Client: The target is a bacterial Stage 0 sporulation protein A homolog: MRILIAEDDFLSRKLIQKILLGYGKCDVVVDGVEAVESFILAHQEEEPYKLICLDIMMPRMDGTQALKKIREIEKQKGITEGERAKIIMTTALNDKETVMGSYNIGCDAYASKPLNIEKLHEVIGKLGFVKKE

The starting nanobody, numbered sequentially along its chain, is: QLQLVESGGGLVQPGGSLRLSCEASGFSFSSYNMGWYRQAPGKQRELVAYIDRKGITLYADSVKGRFTISRDNAKNTVYLQMNSLRPEDTAIYYCAKVTRKGRPIIDRYWGKGTPVTVSS

Predicted complex (target, then binder):
Amino acid sequence: MRILIAEDDFLSRKLIQKILLGYGKCDVVVDGVEAVESFILAHQEEEPYKLICLDIMMPRMDGTQALKKIREIEKQKGITEGERAKIIMTTALNDKETVMGSYNIGCDAYASKPLNIEKLHEVIGKLGFVKKE
Amino acid sequence: QLQLVESGGGLVQPGGSLRLSCEASGFSFSSYNMGWYRQAPGKQRELVAYIDRKGITLYADSVKGRFTISRDNAKNTVYLQMNSLRPEDTAIYYCAKVTRKGRPIIDRYWGKGTPVTVSS
């Protein structure tokens, strides 16, 4: 499967990529504008992302705005909630309002920083993905 | 020679309207996604509106309902109709051709920009 990772922090980006390479091919971007643009391009390439990992705090467009745009594009394309990309938000912002806001917009899960490797694998598994051989 | 030439910017009062145009040359216009971006002084360049090659549109929340992006493939032109303008819309507006340089790298070819000032 094809995976998108949007993360501007170098160490977090490398850790997330290392974990998610066990599940599929990873495209990596460093801001929310690039996340949305990469999502559109992947659909044009006829290989849309099935899993997206979005950091909330990114330059130019934060992750909640990127989440909102991605969900709008899926709706415009007629993609149902059962067929849409699974989106995990990552954040150092642990406040209840931010987390609930992301779920209200349509994320499927969140993971707090510093990232816990075992917890991230658990979240991915609950979303229905299995590691490659 | 690949070129993007923006026009239609200027000074306008709050509540006014402007129509920006971006004329493209030197590439197969109908095959590419296009966008309007803006940069206010001291701020990063941000997406305003985006239109893919099939006409699917995307807007920043701050402009949704006020701005309309469109394209005319016969004229190789992207438009941004800006209505109900506010002082916070003041920026240099840039047209961009959006493509993939290589996987996963996104490449944007920028025009020179057209300034828009909204003030009373």

Consultant: All structures and outcomes here come from computation, not from measurement.

Client: What do I56D and L58W do together in the binder's CDR2?

Consultant: The pair is computed to be unfavorable. In the parent sequence, Ile56 rests against target Gln76 and Lys77, and Leu58 against target Val36, Lys69 and Ile73. The mutant has no reliable pose. An added charge or a bulky ring may suit this helical surface poorly, but neither change can be blamed alone.

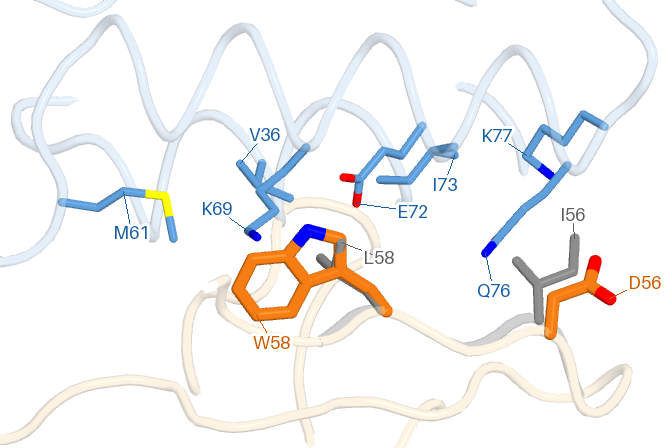
I56D and L58W are overlaid on the parent's pose near target Val36, Lys69, Ile73 and Gln76, with old side chains gray, new ones orange and target residues blue. Throughout, dashed lines are the polar contacts of just the one model drawn; the description keeps to bonds found in a majority of the models.

Client: What about R100I, in CDR3?

Consultant: It is computed to be strongly unfavorable. Arg100 forms salt bridges with target Asp27 and Glu45, hydrogen-bonds to Ser38 and lies along Leu41. Isoleucine cannot supply those polar interactions, which may be why the mutant cannot be placed with confidence.

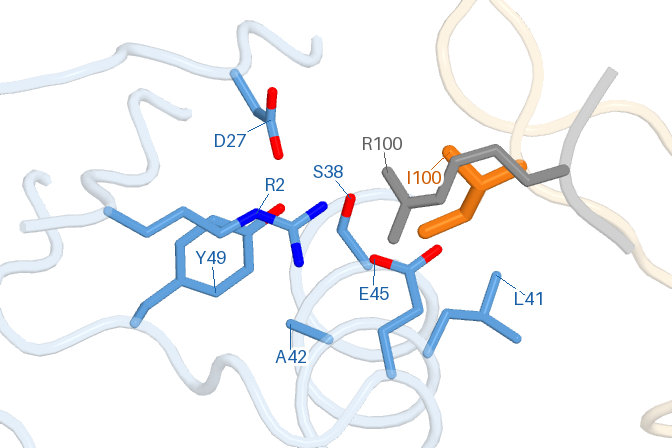
R100I is shown with target Asp27, Ser38, Leu41 and Glu45.

Client: And R100E?

Consultant: This too is computed to be strongly unfavorable, with no dependable pose. Glutamate would put a negative charge where arginine pairs with target Asp27 and Glu45, so repulsion plausibly adds to the loss.

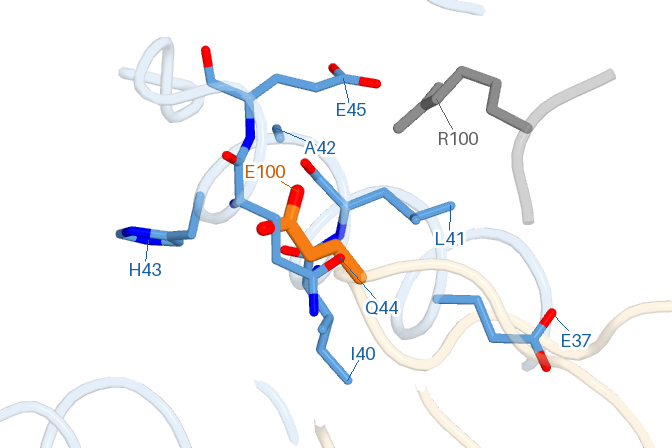
R100E is overlaid on the parent's pose near target Glu37, Leu41 and Glu45.

Client: How does P104I fare, further along CDR3?

Consultant: It is computed to be unfavorable by a wide margin. Pro104 sits against target Asp27, whereas the mutant's placement is uncertain. A larger, branched hydrophobic side chain may fit badly here.

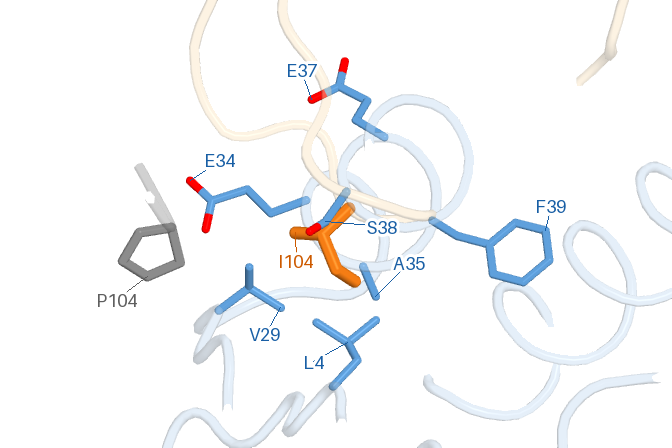
P104I is overlaid on the parent's pose near target Val29, Glu34 and Ser38.

Client: What does K54E do in CDR2?

Consultant: The change is computed to be favorable and joins the parent sequence. Lys54 has no lasting target contact, but Glu54 forms a salt bridge with target Lys77. That pairing apparently outweighs losing the binder Thr57 backbone hydrogen bond to target Gln76 and the binder Lys64 salt bridge to target Glu72. Binder Arg100 also gains a hydrogen bond to target Tyr49.

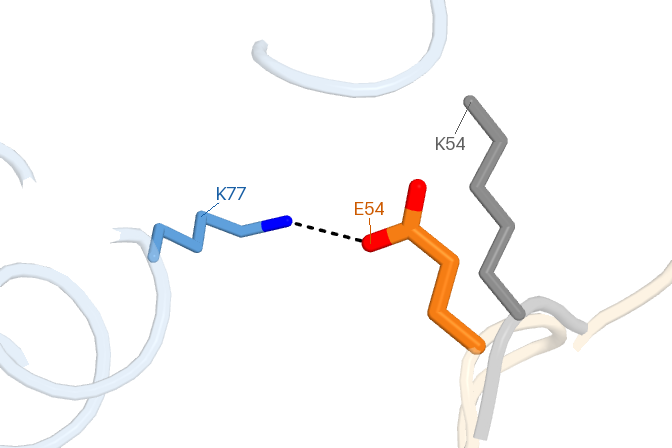
K54E is shown with target Lys77.

Client: And P104S?

Consultant: It is computed to be about neutral, so the parent sequence keeps proline. Serine touches target Asp27 as proline does, suggesting that a small residue suffices. Elsewhere, binder Val98 gains contact with target Glu37, while binder Arg100 loses its bond to target Tyr49.

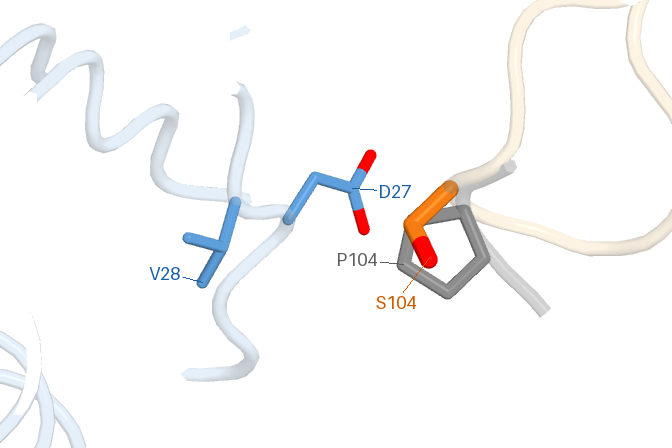
P104S is shown with target Asp27 and Val28.

Client: What happens with L58V?

Consultant: This mutant is computed to be favorable and becomes the parent sequence. Leu58 at this stage touches target Val36 and Lys69, and valine adds Ile73. The binder's Thr57 and Lys64 regain their links to target Gln76 and Glu72, so the shorter side chain may let this stretch settle closer to the helix.

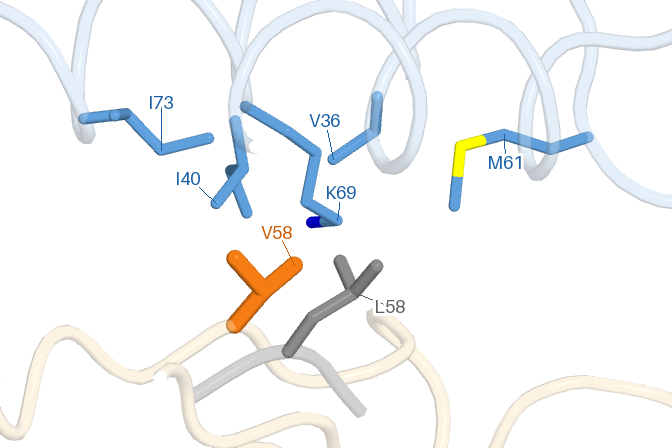
L58V is shown with target Val36, Lys69 and Ile73.

Client: How about V98F, in CDR3?

Consultant: It is computed to be strongly unfavorable. Val98 touches target Glu37, and phenylalanine extends to Ile40 and Leu41 as well. Although other contacts also appear, binder Tyr50 loses target Ile40, binder Leu47 loses target Val33, and the binder's Gln44 loses its hydrogen bond to target Arg60. The ring may crowd its neighbors out of position.

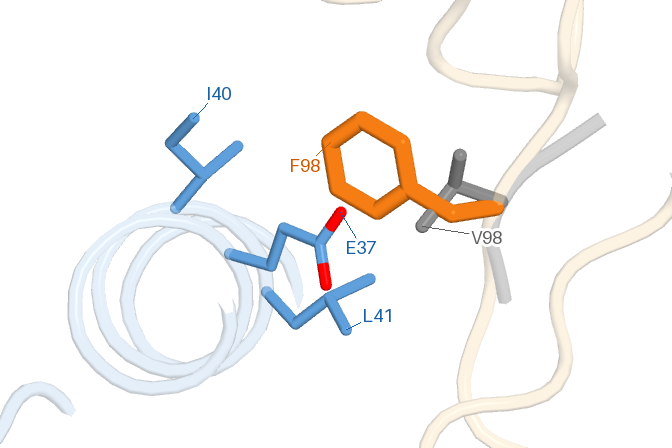
V98F is shown with target Glu37, Ile40 and Leu41.

Client: What does F29V do in CDR1?

Consultant: Its computed effect is roughly neutral, and it is not kept. Neither side chain contacts the target steadily. Contacts shift elsewhere, including a new salt bridge from binder Asp61 to target Lys68, without a net benefit.

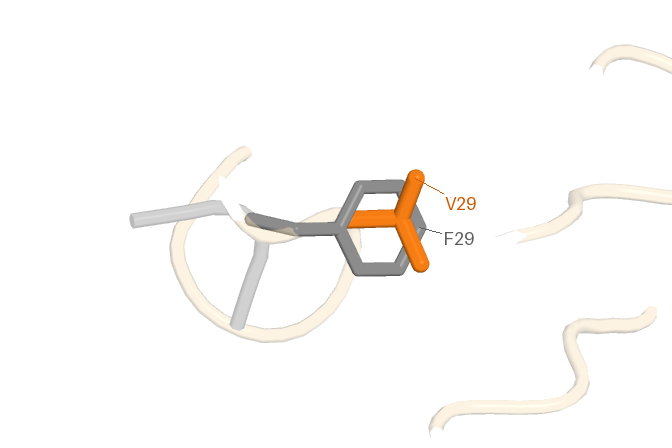
F29V is shown with no target residue near enough to draw.

Client: And R100Q?

Consultant: That is computed to be strongly unfavorable. Glutamine stays against target Leu41 but gives up arginine's hydrogen bonds to Ser38 and salt bridge to Glu45. Binder Arg103 switches from target Asp27 to Glu45, apparently without making up the loss. Polarity alone seems insufficient at position 100.

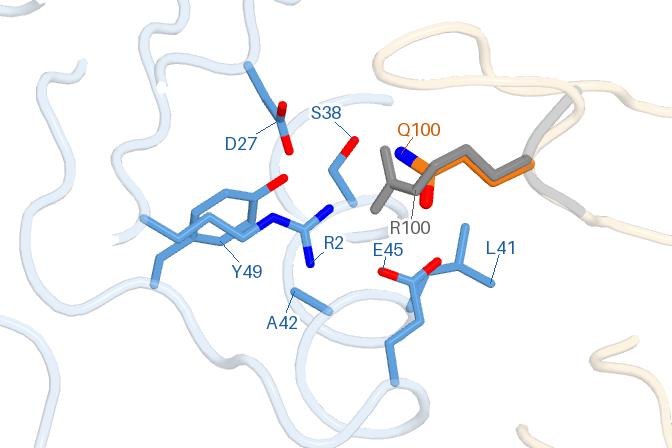
R100Q is shown with target Ser38, Leu41 and Glu45.

Client: What about V58I?

Consultant: The change is computed to be unfavorable. Isoleucine keeps valine's contacts with target Lys69 and Ile73 but loses Val36. Since leucine also trails valine, this patch seems to prefer a compact hydrophobic side chain, with even one extra carbon carrying a cost.

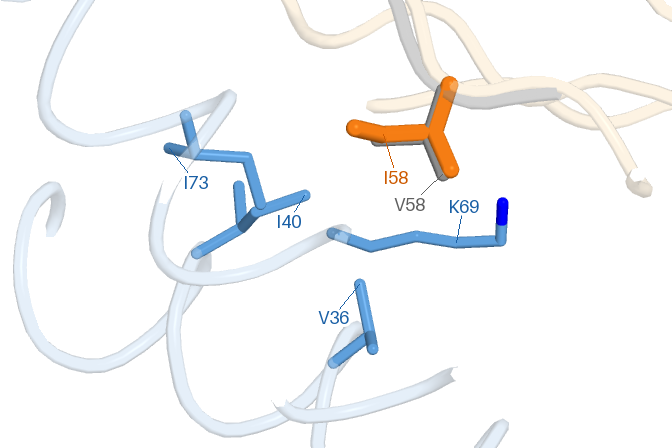
V58I is shown with target Val36, Lys69 and Ile73.

Client: How does R100G fare?

Consultant: It is computed to be unfavorable. Glycine only grazes target Leu41, and the bonds to Ser38 and Glu45 disappear. Binder Arg103 is no longer near the like charges of target Arg2 and Lys25, which might explain why the penalty is milder than with glutamine.

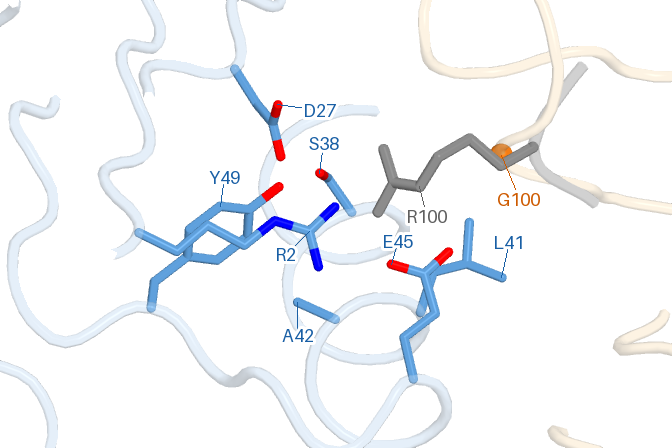
R100G is shown with target Ser38, Leu41 and Glu45.

Client: What does R100I do now that the parent sequence carries K54E and L58V?

Consultant: Again it is computed to be strongly unfavorable, and no trustworthy pose emerges. The CDR2 changes apparently cannot compensate for removing arginine's bonds to target Ser38 and Glu45.

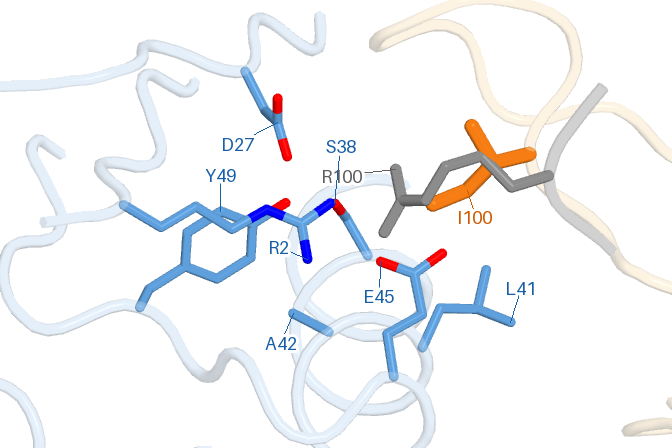
R100I is shown with target Ser38, Leu41, Glu45 and Tyr49.

Client: And N33Q, in CDR1?

Consultant: This mutant is computed to be strongly unfavorable. Glutamine keeps asparagine's hydrogen bond to target Gln44 and adds contact with Ile40. Among other shifts, binder Asp52 gains a salt bridge to target Lys77, while binder Arg103 loses its bridge to target Asp27 and binder Gln44 its bond to target Arg60. The longer side chain may displace the binder, but these mixed changes do not clearly explain so large a penalty.

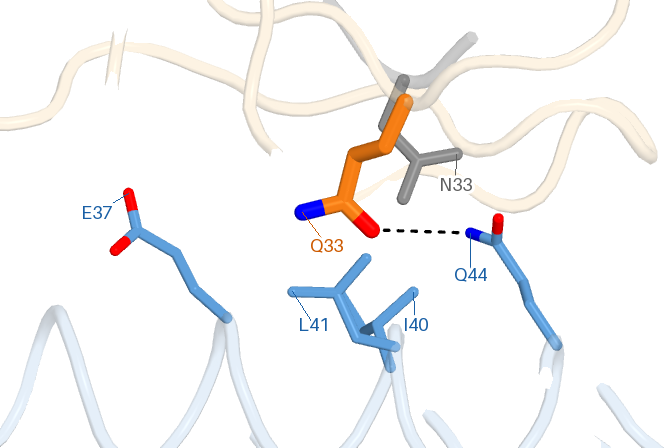
N33Q is shown with target Ile40 and Gln44.

Client: What do D52A and P104S do together?

Consultant: The pair is computed to be favorable, and both enter the parent sequence. In CDR2, Asp52 lies against target Ile40, whereas alanine only brushes Ile40 and Gln44. Ser104 keeps proline's contact with target Asp27 but drops the one with Val28. Binder Glu54 gains a hydrogen bond to target Gln44, and binder Ile56 meets target Lys77. Removing a carboxylate from beside a hydrophobic residue may help, and P104S alone is neutral in an earlier parent. Still, no mutant isolates D52A, so the credit belongs to the pair.

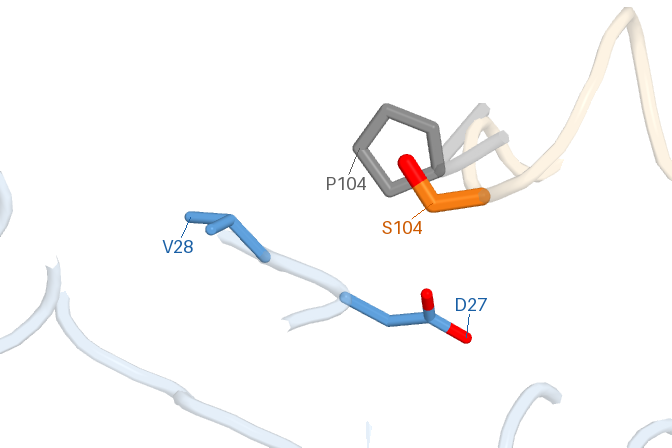
P104S is shown with target Asp27 and Val28.

Client: What about R53Q, in CDR2?

Consultant: It is computed to be essentially neutral, so arginine stays. Glutamine still leans on target Gln44 but loses the hydrogen bond to that residue's backbone, suggesting that this bond contributes little.

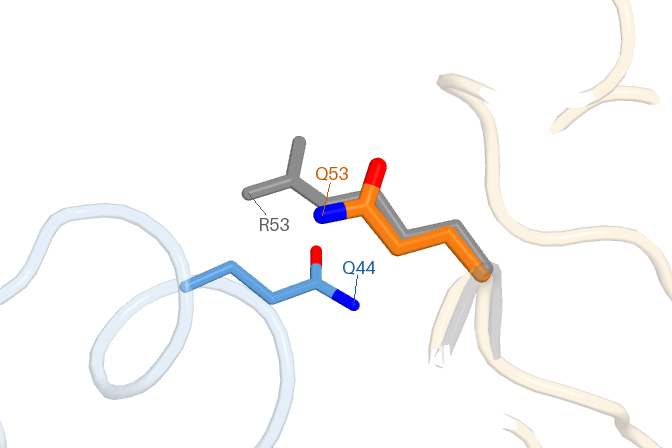
R53Q is shown with target Gln44.

Client: And R53T with R100W?

Consultant: Together they are computed to be strongly unfavorable. Thr53 hydrogen-bonds to target Gln44, replacing arginine's packing and backbone bond there. Trp100 covers target Ser38, Leu41 and Glu45 and hydrogen-bonds to Glu45, but lacks the salt bridge and the bonds to Ser38 and Tyr49. The other position 100 mutants make R100W the likelier cause, though the two changes are not separated.

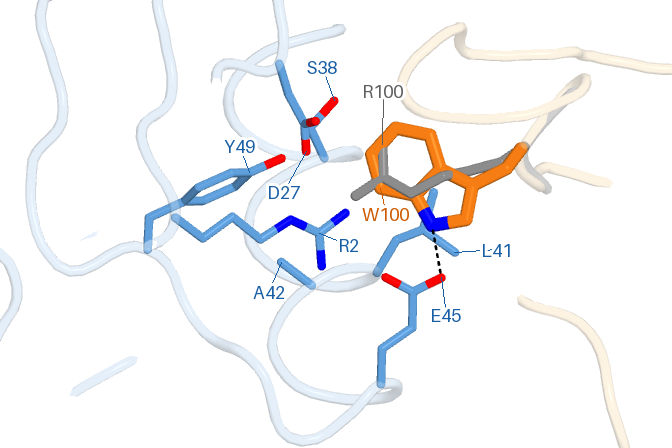
R100W is shown with target Ser38, Leu41, Glu45 and Tyr49.

Client: Which sequence ranks best overall?

Consultant: The one carrying D52A, K54E, L58V and P104S is computed to be far more favorable than the start, and its interface is predicted with confidence: QLQLVESGGGLVQPGGSLRLSCEASGFSFSSYNMGWYRQAPGKQRELVAYIAREGITVYADSVKGRFTISRDNAKNTVYLQMNSLRPEDTAIYYCAKVTRKGRSIIDRYWGKGTPVTVSS

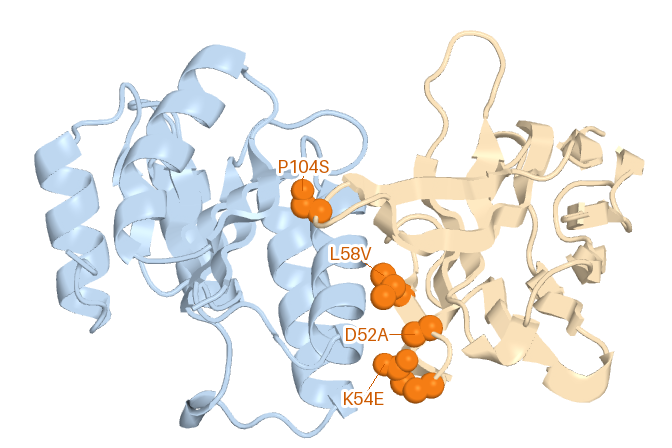
The whole final complex is shown with the target pale blue, the binder pale orange and side chains that differ from the start as orange spheres.

Client: So what does this target want from a binder?

Consultant: The predictions favor arginine at binder position 100, where it can lie along target Leu41, hydrogen-bond to Ser38 and pair with Glu45. Every replacement examined does worse. In CDR2, they favor an acidic residue at 54 facing target Lys77, and a compact valine at 58 against target Val36, Lys69 and Ile73. Alanine at 52 is favored together with serine at 104, while positions 29 and 53 tolerate the single changes examined.

The modelled interface also uses binder Tyr37 and Arg108 against target Glu37, binder Asp61 against target Lys68 and Lys69, and binder Lys64 against target Glu72, though no mutant tests those positions. The predictions argue against extra bulk, particularly glutamine for the binder's Asn33, phenylalanine for Val98 and isoleucine at 58 or 104, and against combining aspartate at 56 with tryptophan at 58. Overall, they favor matched charges and compact packing over larger side chains that merely touch more of the target.